A phenylalanine on a loop was the most distinctive residue of this site, an aromatic ring set beside a stretch of otherwise helical surface. It belonged to the target, a Z DNA-binding protein from an unclassified member of the Tectiviridae, and the binder was a nanobody (VHH). All structures and binding effects described here were predicted by a model, and none was measured experimentally.

Target sequence, possibly a single domain of the protein: MKKGSYVMQLEKARDYLSKSEYLVLRTISEFKERYGYAPTVQELSQQCFLSKSYVYEILRKLEKYGFVRSRTKTVIVIE

Starting nanobody: QVQLVESGGGLVQAGGSLRLSCAASGSTSSIFGTGWYRQAPGKQRELVAAIFSFGLITYADSVKGRFTLSRDNAKNTVYLQMNSLKPEDTAVYYCNVRASGSYWGQGTQVTVSS

The predicted pose of the binder on its target:
């Protein structure tokens, strides 16, 4: 999916996600765009101003919904 | 590199208001988010509020409805408007910017007297 199309998909997803779920998902996308790689959970925790345990909880939900795929400590957004 | 200057702290009576400012300079185009933390004597530092580059704003439950975070992009400044202040809000308030790294202001004291 192209970058512009992906941002539009994220905006549509906002209606179906909690504020914190949207924050984490958007942060993954912005981090990858800026730095060229997927953030770790530690990096997400720091960038989102959220605890690591809460970030793990949110990532499980996002993966269940089909927005991300988690491998070890790495998060991959499904595009 | 990001440099931060905090201002607006002081002494105020309960029920009063203060406005904190966090002015950023340097490599500000890389800023992903700006947060305000506070730390009272003998307590752990806690997040009060955060604003993100894409417009989302979050608040701690203890300050919702009383504090308002806003941003002036032209001045690279984030404001924390604190209304209905309580003695429990007494703390040193720190601005924290998340960019390629994490950058902290020097802290500004807020004292709320009864």
């Amino acid at each position: 999916m192209k970058k512009g199309s992906y941002v539009m998909q994220l905006e549509k997803a906002r209606d179906y996600l909690s504020k914190s779920e949207y924050l984490v998902l958007r942060t993954i996308s912005e981090f990858k765009e800026r730095y060229g790689y997927a953030p770790t959970v530690q990096e997400l925790s720091q960038q989102c101003f959220l605890s690591k345990s809460y970030v793990y909880e949110i990532l499980r939900k996002l993966e269940k919904y089909g927005f991300v795929r988690s491998r070890t400590k790495t998060v991959i957004v499904i595009e | 590199q990001v440099q931060l200057v905090e201002s607006g702290g002081g002494l105020v009576q309960a029920g009063g208001s203060l406005r904190l400012s966090c002015a950023a300079s340097g490599s500000t185009s890389s800023i992903f988010g700006t947060g305000w933390y506070r730390q009272a004597p003998g307590k752990q530092r806690e997040l009060v509020a955060a604003i993100f580059s894409f417009g989302l704003i979050t608040y701690a439950d203890s300050v919702k409805g009383r504090f308002t975070l806003s941003r002036d992009n032209a001045k690279n400044t984030v404001y924390l408007q604190m209304n209905s202040l309580k003695p429990e809000d007494t703390a040193v308030y720190y601005c924290n910017v998340r960019a390629s790294g994490s950058y902290w202001g020097q802290g500004t004291q807020v004292t709320v007297s009864s």

Residues are numbered sequentially along each chain, not by an antibody scheme. In the starting model, the target's loop residue Phe49 was surrounded by the binder's Tyr37 and Leu47 from the framework, Ala50 and Phe52 from CDR2, and Arg98 from CDR3. CDR2 also covered the target's helical surface around Leu23, while CDR1 reached toward Glu30 and Arg34. Each mutant was built on the best design so far, called the template, and compared with it.

## Mutant 1: Gly33→Val

Gly33→Val likely disfavored complex formation. This CDR1 glycine had only grazed the target's Phe49, and with valine there the model could not place the binder reliably. A branched side chain may have been too large for the space, or the loop may have needed glycine's backbone freedom.

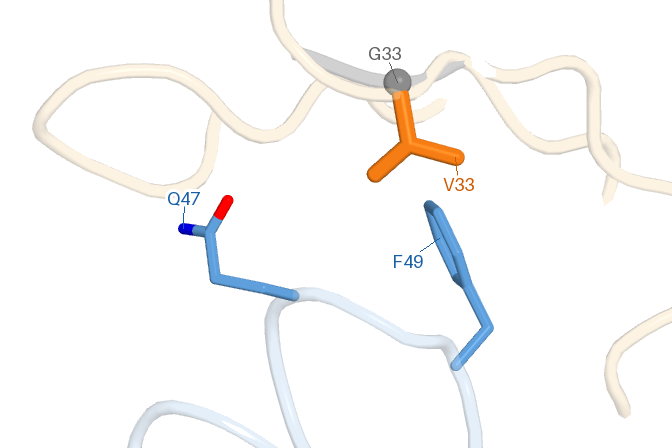
Gly33→Val overlaid on the template's pose near target Gln47 and Phe49, with the old residue in gray, the new one in orange and the target's residues in blue. Here and below, any dashes link polar atoms that lie close in one sampled model; a bond that most other predictions lack is treated as absent in the text.

## Mutant 2: Gly33→Phe and Arg98→Asn

For Gly33→Phe with Arg98→Asn, the predicted direction of binding was downward. The binder's Arg98 had hydrogen-bonded to the backbone of target Gln46 and lain against Gln46 and Phe49. The mutant had no dependable binding mode. Crowding at position 33 and the loss of arginine's reach were both possible causes, and the pair could not separate them.

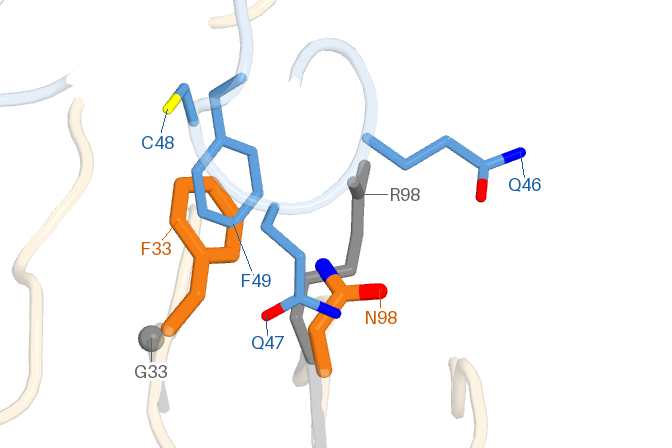
Gly33→Phe and Arg98→Asn overlaid on the template's pose, with target Gln46, Gln47, Cys48 and Phe49.

## Mutant 3: Gly33→Asp

With Gly33→Asp, binding to the target was likely to be poorer. Glycine's slight contact with target Phe49 gave way to an uncertain pose. Branched, aromatic and acidic replacements had now all fared worse, which suggested that the position was best left without a side chain.

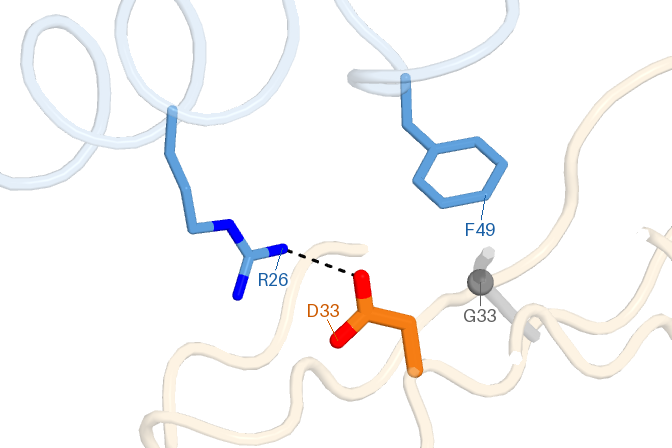
Gly33→Asp with target Arg26 and Phe49.

## Mutant 4: Phe54→Ser

Swapped into the template, Phe54→Ser impaired predicted binding. The CDR2 ring had rested on the target's Tyr22, Leu23 and Arg26, and the serine mutant did not settle into a clear complex. An aromatic ring can cover both nonpolar side chains and the stem of an arginine, so serine probably left too much of this patch bare.

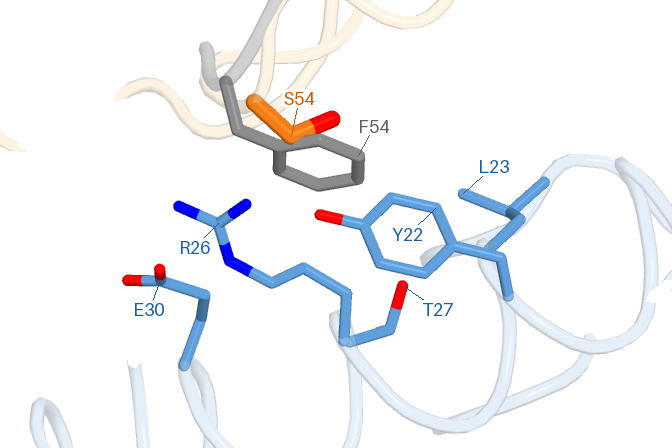
Phe54→Ser overlaid on the template's pose, with target Tyr22, Leu23, Arg26, Thr27 and Glu30.

## Mutant 5: Ser30→Tyr and Ile57→Thr

Modelled binding for the Ser30→Tyr, Ile57→Thr mutant seemed stronger than for the template. In CDR1, Ser30 had made a backbone hydrogen bond to target Arg34, whereas tyrosine lay against Arg34 and hydrogen-bonded to target Glu30. In CDR2, threonine kept isoleucine's backbone bond to target Lys19, and the binder's Phe54 picked up a contact with Glu30.

Tyrosine, offering both a flat face and a hydroxyl, looked well suited to the neighboring arginine and glutamate, although neither substitution was tested alone. Both were carried into the new template.

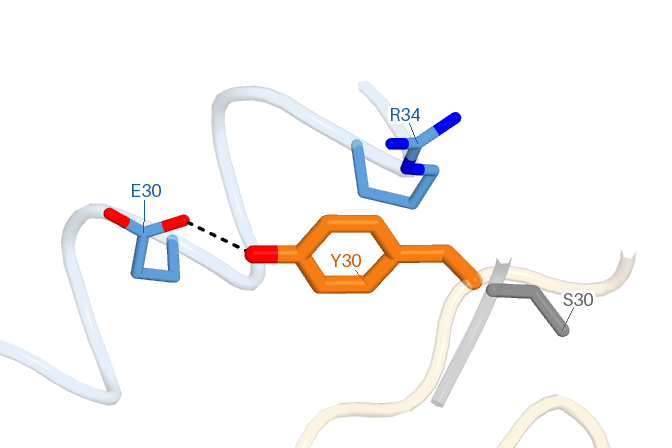
Ser30→Tyr with target Glu30 and Arg34.

## Mutant 6: Tyr30→Asp and Leu56→Tyr

Carrying Tyr30→Asp and Leu56→Tyr, the binder was expected to attach much less firmly. Tyr30 had engaged target Glu30 and Arg34, and Leu56 in CDR2 had covered target Lys19 and Leu23. No trustworthy pose remained. Aspartate may have been repelled by Glu30, and tyrosine may have been too bulky for leucine's place.

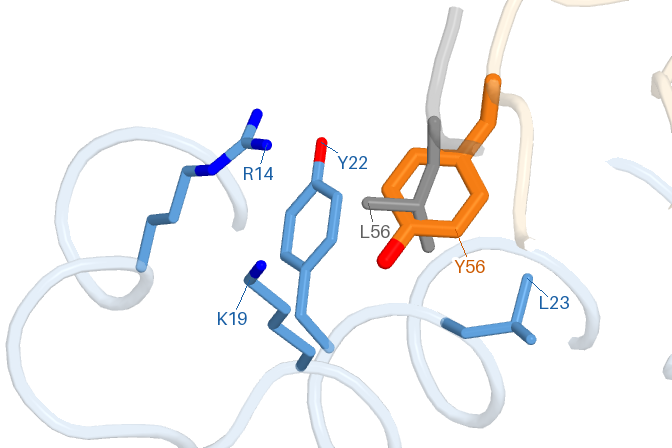
Leu56→Tyr with target Arg14, Lys19, Tyr22 and Leu23.

## Mutant 7: Asn96→Met

Asn96→Met was predicted to disfavor complex formation. The CDR3 asparagine had only brushed target Phe49, while methionine packed against the ring. Methionine is usually a good partner for an aromatic group, so the contacts did not explain the decline. Asn96 stayed.

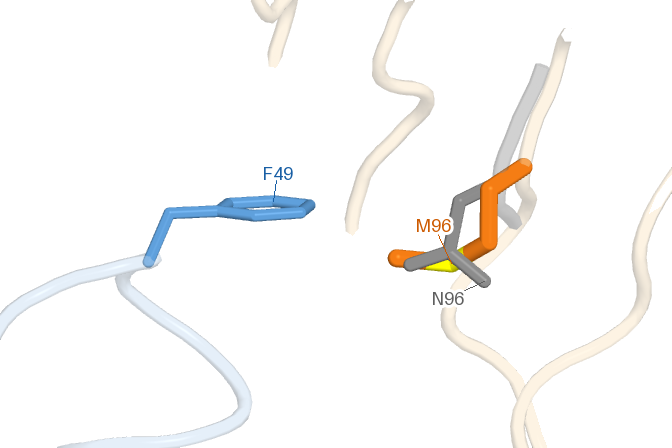
Asn96→Met with target Phe49.

## Mutant 8: Phe52→Ser and Phe54→Trp

For Phe52→Ser with Phe54→Trp, computed binding moved sharply downward. The binder's Phe52 had bridged the target's helical Leu23 and its Cys48 and Phe49, with Phe54 alongside on Tyr22, Leu23, Arg26 and Glu30. The mutant could not be placed with confidence. Serine probably left a hole in the nonpolar center that a larger neighbor could not fill, though tryptophan may have done harm of its own.

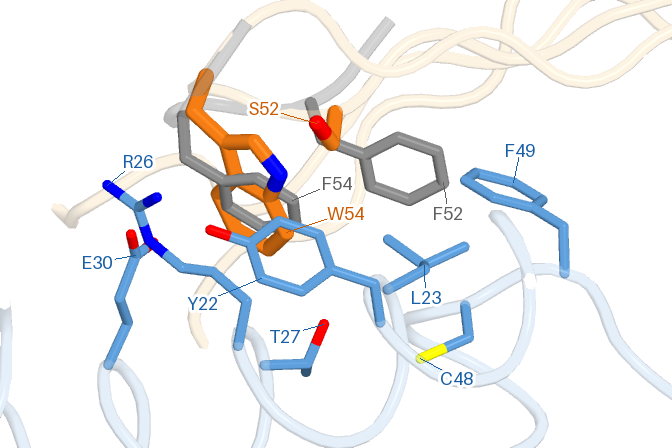
Phe52→Ser and Phe54→Trp with target Tyr22, Leu23, Arg26, Thr27, Glu30, Cys48 and Phe49.

## Mutant 9: Phe52→Arg and Ser100→Thr

With Phe52→Arg and Ser100→Thr, binding was likely to be far poorer, and the model found no convincing pose. Ser100 in CDR3 had been only marginally in contact with target Tyr35. The likelier cause was therefore the arginine, which would have brought a charge to the nonpolar surface of target Leu23, Cys48 and Phe49.

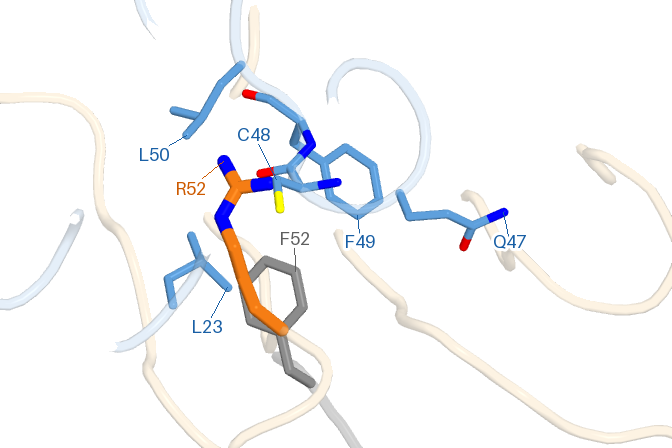
Phe52→Arg overlaid on the template's pose, with target Leu23, Gln47, Cys48, Phe49 and Leu50.

## Mutant 10: Phe54→Asp and Ser100→Phe

Introduced together, Phe54→Asp and Ser100→Phe impaired modelled binding and left the pose uncertain. Aspartate might in principle have paired with target Arg26, but it gave up the ring's packing and would also have sat near Glu30. Whether the new phenylalanine near target Tyr35 helped or hurt could not be told.

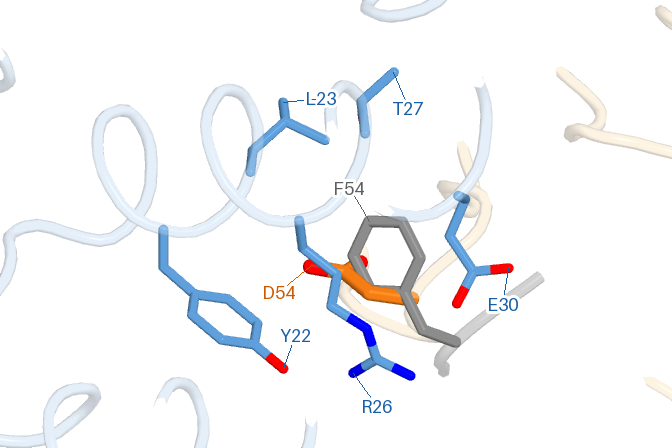
Phe54→Asp overlaid on the template's pose, with target Tyr22, Leu23, Arg26, Thr27 and Glu30.

## Mutant 11: Phe52→Tyr and Arg98→Leu

Predicted binding strength for the Phe52→Tyr, Arg98→Leu mutant was far lower than for the template, with no well-defined complex. Arg98 had bonded to the backbone of target Gln46 and touched Gln47 and Phe49, and a leucine side chain cannot form hydrogen bonds. Tyrosine kept the ring at position 52, but its hydroxyl may have lacked room or a partner among target Leu23, Cys48 and Phe49. Either change could have been responsible.

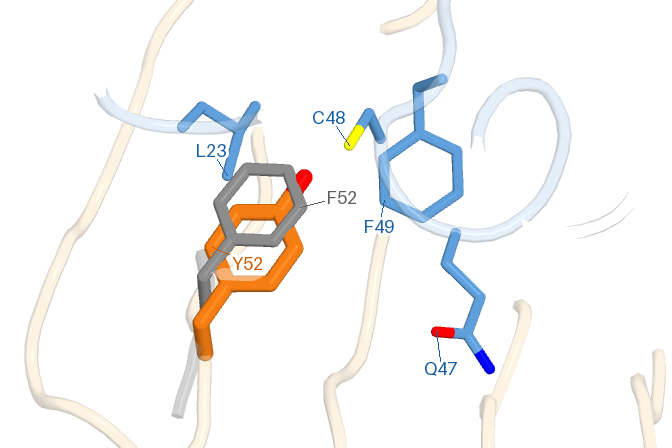
Phe52→Tyr with target Leu23, Gln47, Cys48 and Phe49.

## Mutant 12: Thr57→Asp

Carrying Thr57→Asp, the binder was predicted to attach less firmly. Aspartate retained the backbone hydrogen bond to target Lys19 and added a salt bridge to the same residue, so the contacts alone did not account for the loss. An exposed ion pair often repays little of the cost of shedding water, which may have applied here.

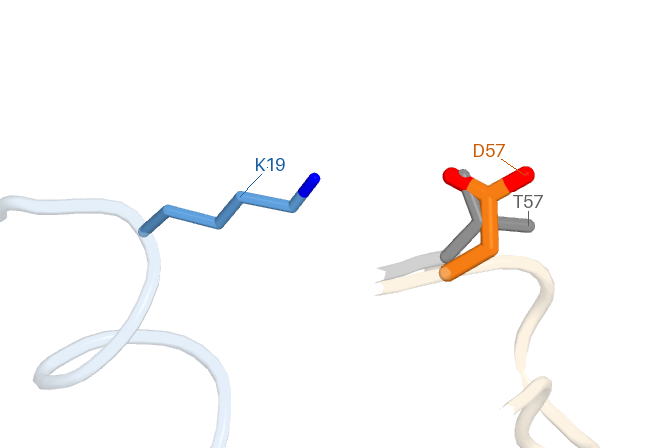
Thr57→Asp with target Lys19.

## Mutant 13: Arg98→Lys

Arg98→Lys likely favored complex formation by a wide margin. Lysine preserved arginine's bond to the backbone of target Gln46 and its packing on Gln47 and Phe49, and it added packing and a hydrogen bond with the Gln46 side chain. The charge was unchanged, so the slimmer side chain may simply have fitted better among the glutamines.

The surroundings shifted too. The binder's Asn96 came to rest on target Phe49, its Phe32 exchanged target Phe31 and Arg34 for Thr27, and its Tyr30 lost the bond to Glu30. This mutant became the template.

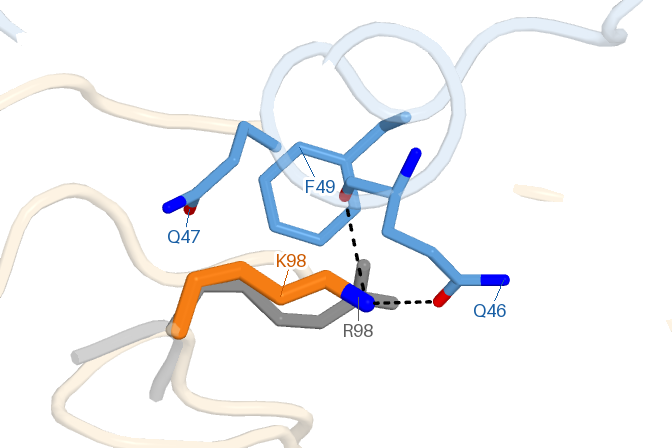
Arg98→Lys with target Gln46, Gln47 and Phe49.

## Mutant 14: Phe54→Val and Leu56→Asn

For Phe54→Val with Leu56→Asn, the predicted direction of binding was steeply downward. In the template, Phe54 had lain on target Tyr22 and Arg26, and Leu56 on Lys19 and Leu23. The mutant had no reliable pose. Shrinking one residue and making the other polar probably stripped too much nonpolar cover from this helical face.

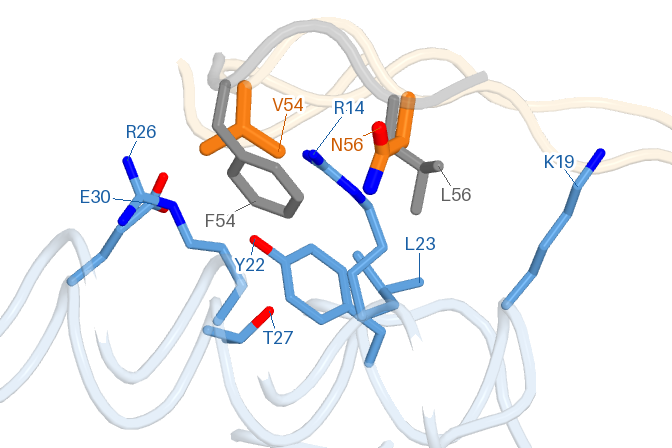
Phe54→Val and Leu56→Asn with target Arg14, Lys19, Tyr22, Leu23, Arg26, Thr27 and Glu30.

## Mutant 15: Phe32→His and Lys98→Ser

With Phe32→His and Lys98→Ser, binding was likely to be better. Phe32 in CDR1 had packed against target Thr27, Glu30 and Gln47. Histidine stayed on Thr27 and Gln47 and added a hydrogen bond to Thr27. Serine gave up lysine's bonds to Gln46 but bonded to Gln47 and still touched Phe49. The backbone of the binder's Ala99 also bonded to Gln47, and Tyr30 regained its bond to Glu30.

Smaller polar residues appeared to match this threonine and glutamine surface, though the gain could not be assigned to either one. Both entered the template.

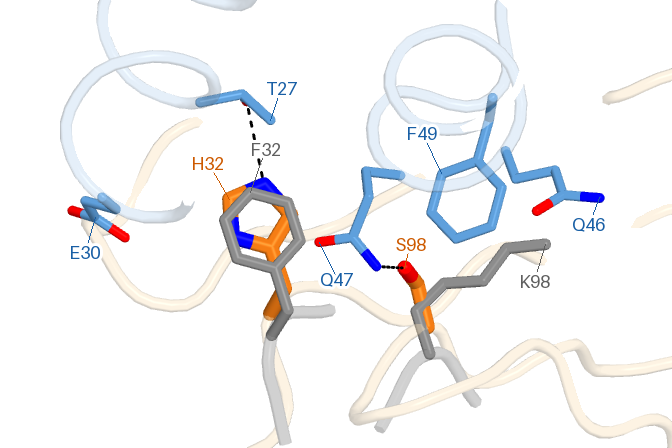
Phe32→His and Lys98→Ser with target Thr27, Glu30, Gln46, Gln47 and Phe49.

## Mutant 16: Phe52→Glu

Swapped into the template, Phe52→Glu severely impaired predicted binding. The ring's contacts with target Leu23, Cys48 and Phe49 were replaced by no credible pose. As a lone substitution, it tied the loss directly to position 52. Together with the earlier mutants, it suggested that this spot needed a nonpolar side chain of about phenylalanine's shape.

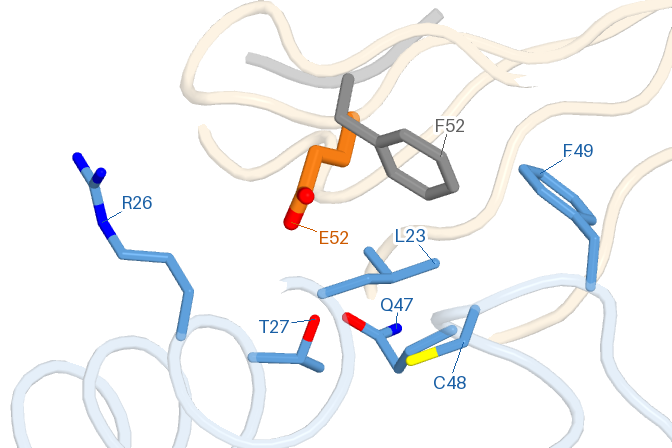
Phe52→Glu overlaid on the template's pose, with target Leu23, Arg26, Thr27, Gln47, Cys48 and Phe49.

## Mutant 17: Ser98→Leu

Computed binding strength for the Ser98→Leu mutant seemed lower than for the template. Leucine packed more widely, on target Gln46, Gln47 and Phe49, but serine's hydrogen bond to Gln47 disappeared, as did the one from the binder's Ala99. A new bond from His32 to the Gln47 backbone apparently did not compensate. Polar pairing with the glutamines seemed to matter more here than nonpolar bulk.

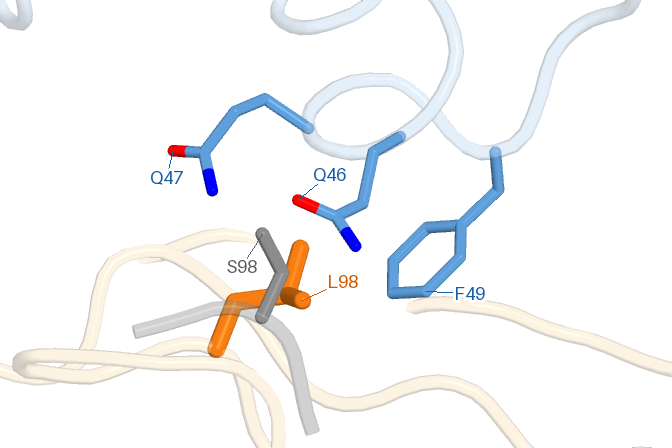
Ser98→Leu with target Gln46, Gln47 and Phe49.

## Mutant 18: Gly35→Gln

Carrying Gly35→Gln, the binder was expected to attach far less firmly. This glycine at the end of CDR1 had made only glancing contact with target Phe49, and the mutant's pose was unresolved. As at position 33, the absence of a side chain may have been what left room for the target's ring.

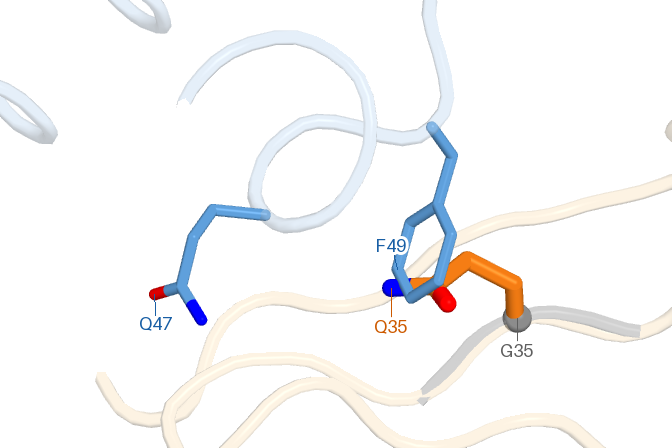
Gly35→Gln overlaid on the template's pose, with target Gln47 and Phe49.

## The resulting design

The best design overall was mutant 15, which differed from the start by Ser30→Tyr, Phe32→His, Ile57→Thr and Arg98→Ser. Its predicted binding was far better than that of the starting nanobody, and its interface was modelled with confidence.

Final sequence: QVQLVESGGGLVQAGGSLRLSCAASGSTSYIHGTGWYRQAPGKQRELVAAIFSFGLTTYADSVKGRFTLSRDNAKNTVYLQMNSLKPEDTAVYYCNVSASGSYWGQGTQVTVSS

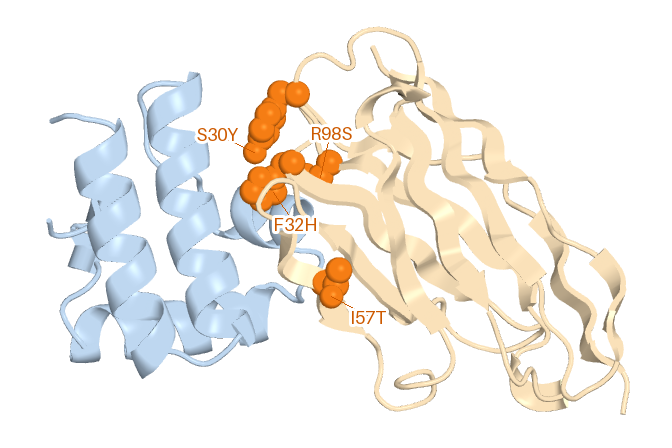
The final complex, with the target in pale blue, the binder in pale orange and the side chains that differ from the start as orange spheres.

## What the predictions favored

The predictions favored a binder that enclosed target Phe49 while leaving it room. The binder's Tyr37, Leu47, Ala50, Phe52, Asn96 and Ser98 surrounded the ring, and glycine was preferred at 33 and 35. Phe52 linked this pocket to target Leu23, and Phe54 and Leu56 extended the nonpolar cover over Lys19, Tyr22 and Arg26. Every mutant that altered one of these three CDR2 residues fared worse, although Leu56 was never changed alone.

Around that center, the models favored polar side chains that fitted closely. Position 98 did best with a hydrogen-bonding partner for target Gln46 or Gln47, either lysine or, alongside His32, serine. Histidine at 32 paired with target Thr27, tyrosine at 30 spanned Glu30 and Arg34, and position 57 held Lys19 through its backbone.

The changes to avoid were added bulk at 33 and 35, charged or small residues at 52 and 54, and leucine at 98. Extra contacts were no guarantee of improvement, since both Met96 and Asp57 added one and were still predicted to bind less well.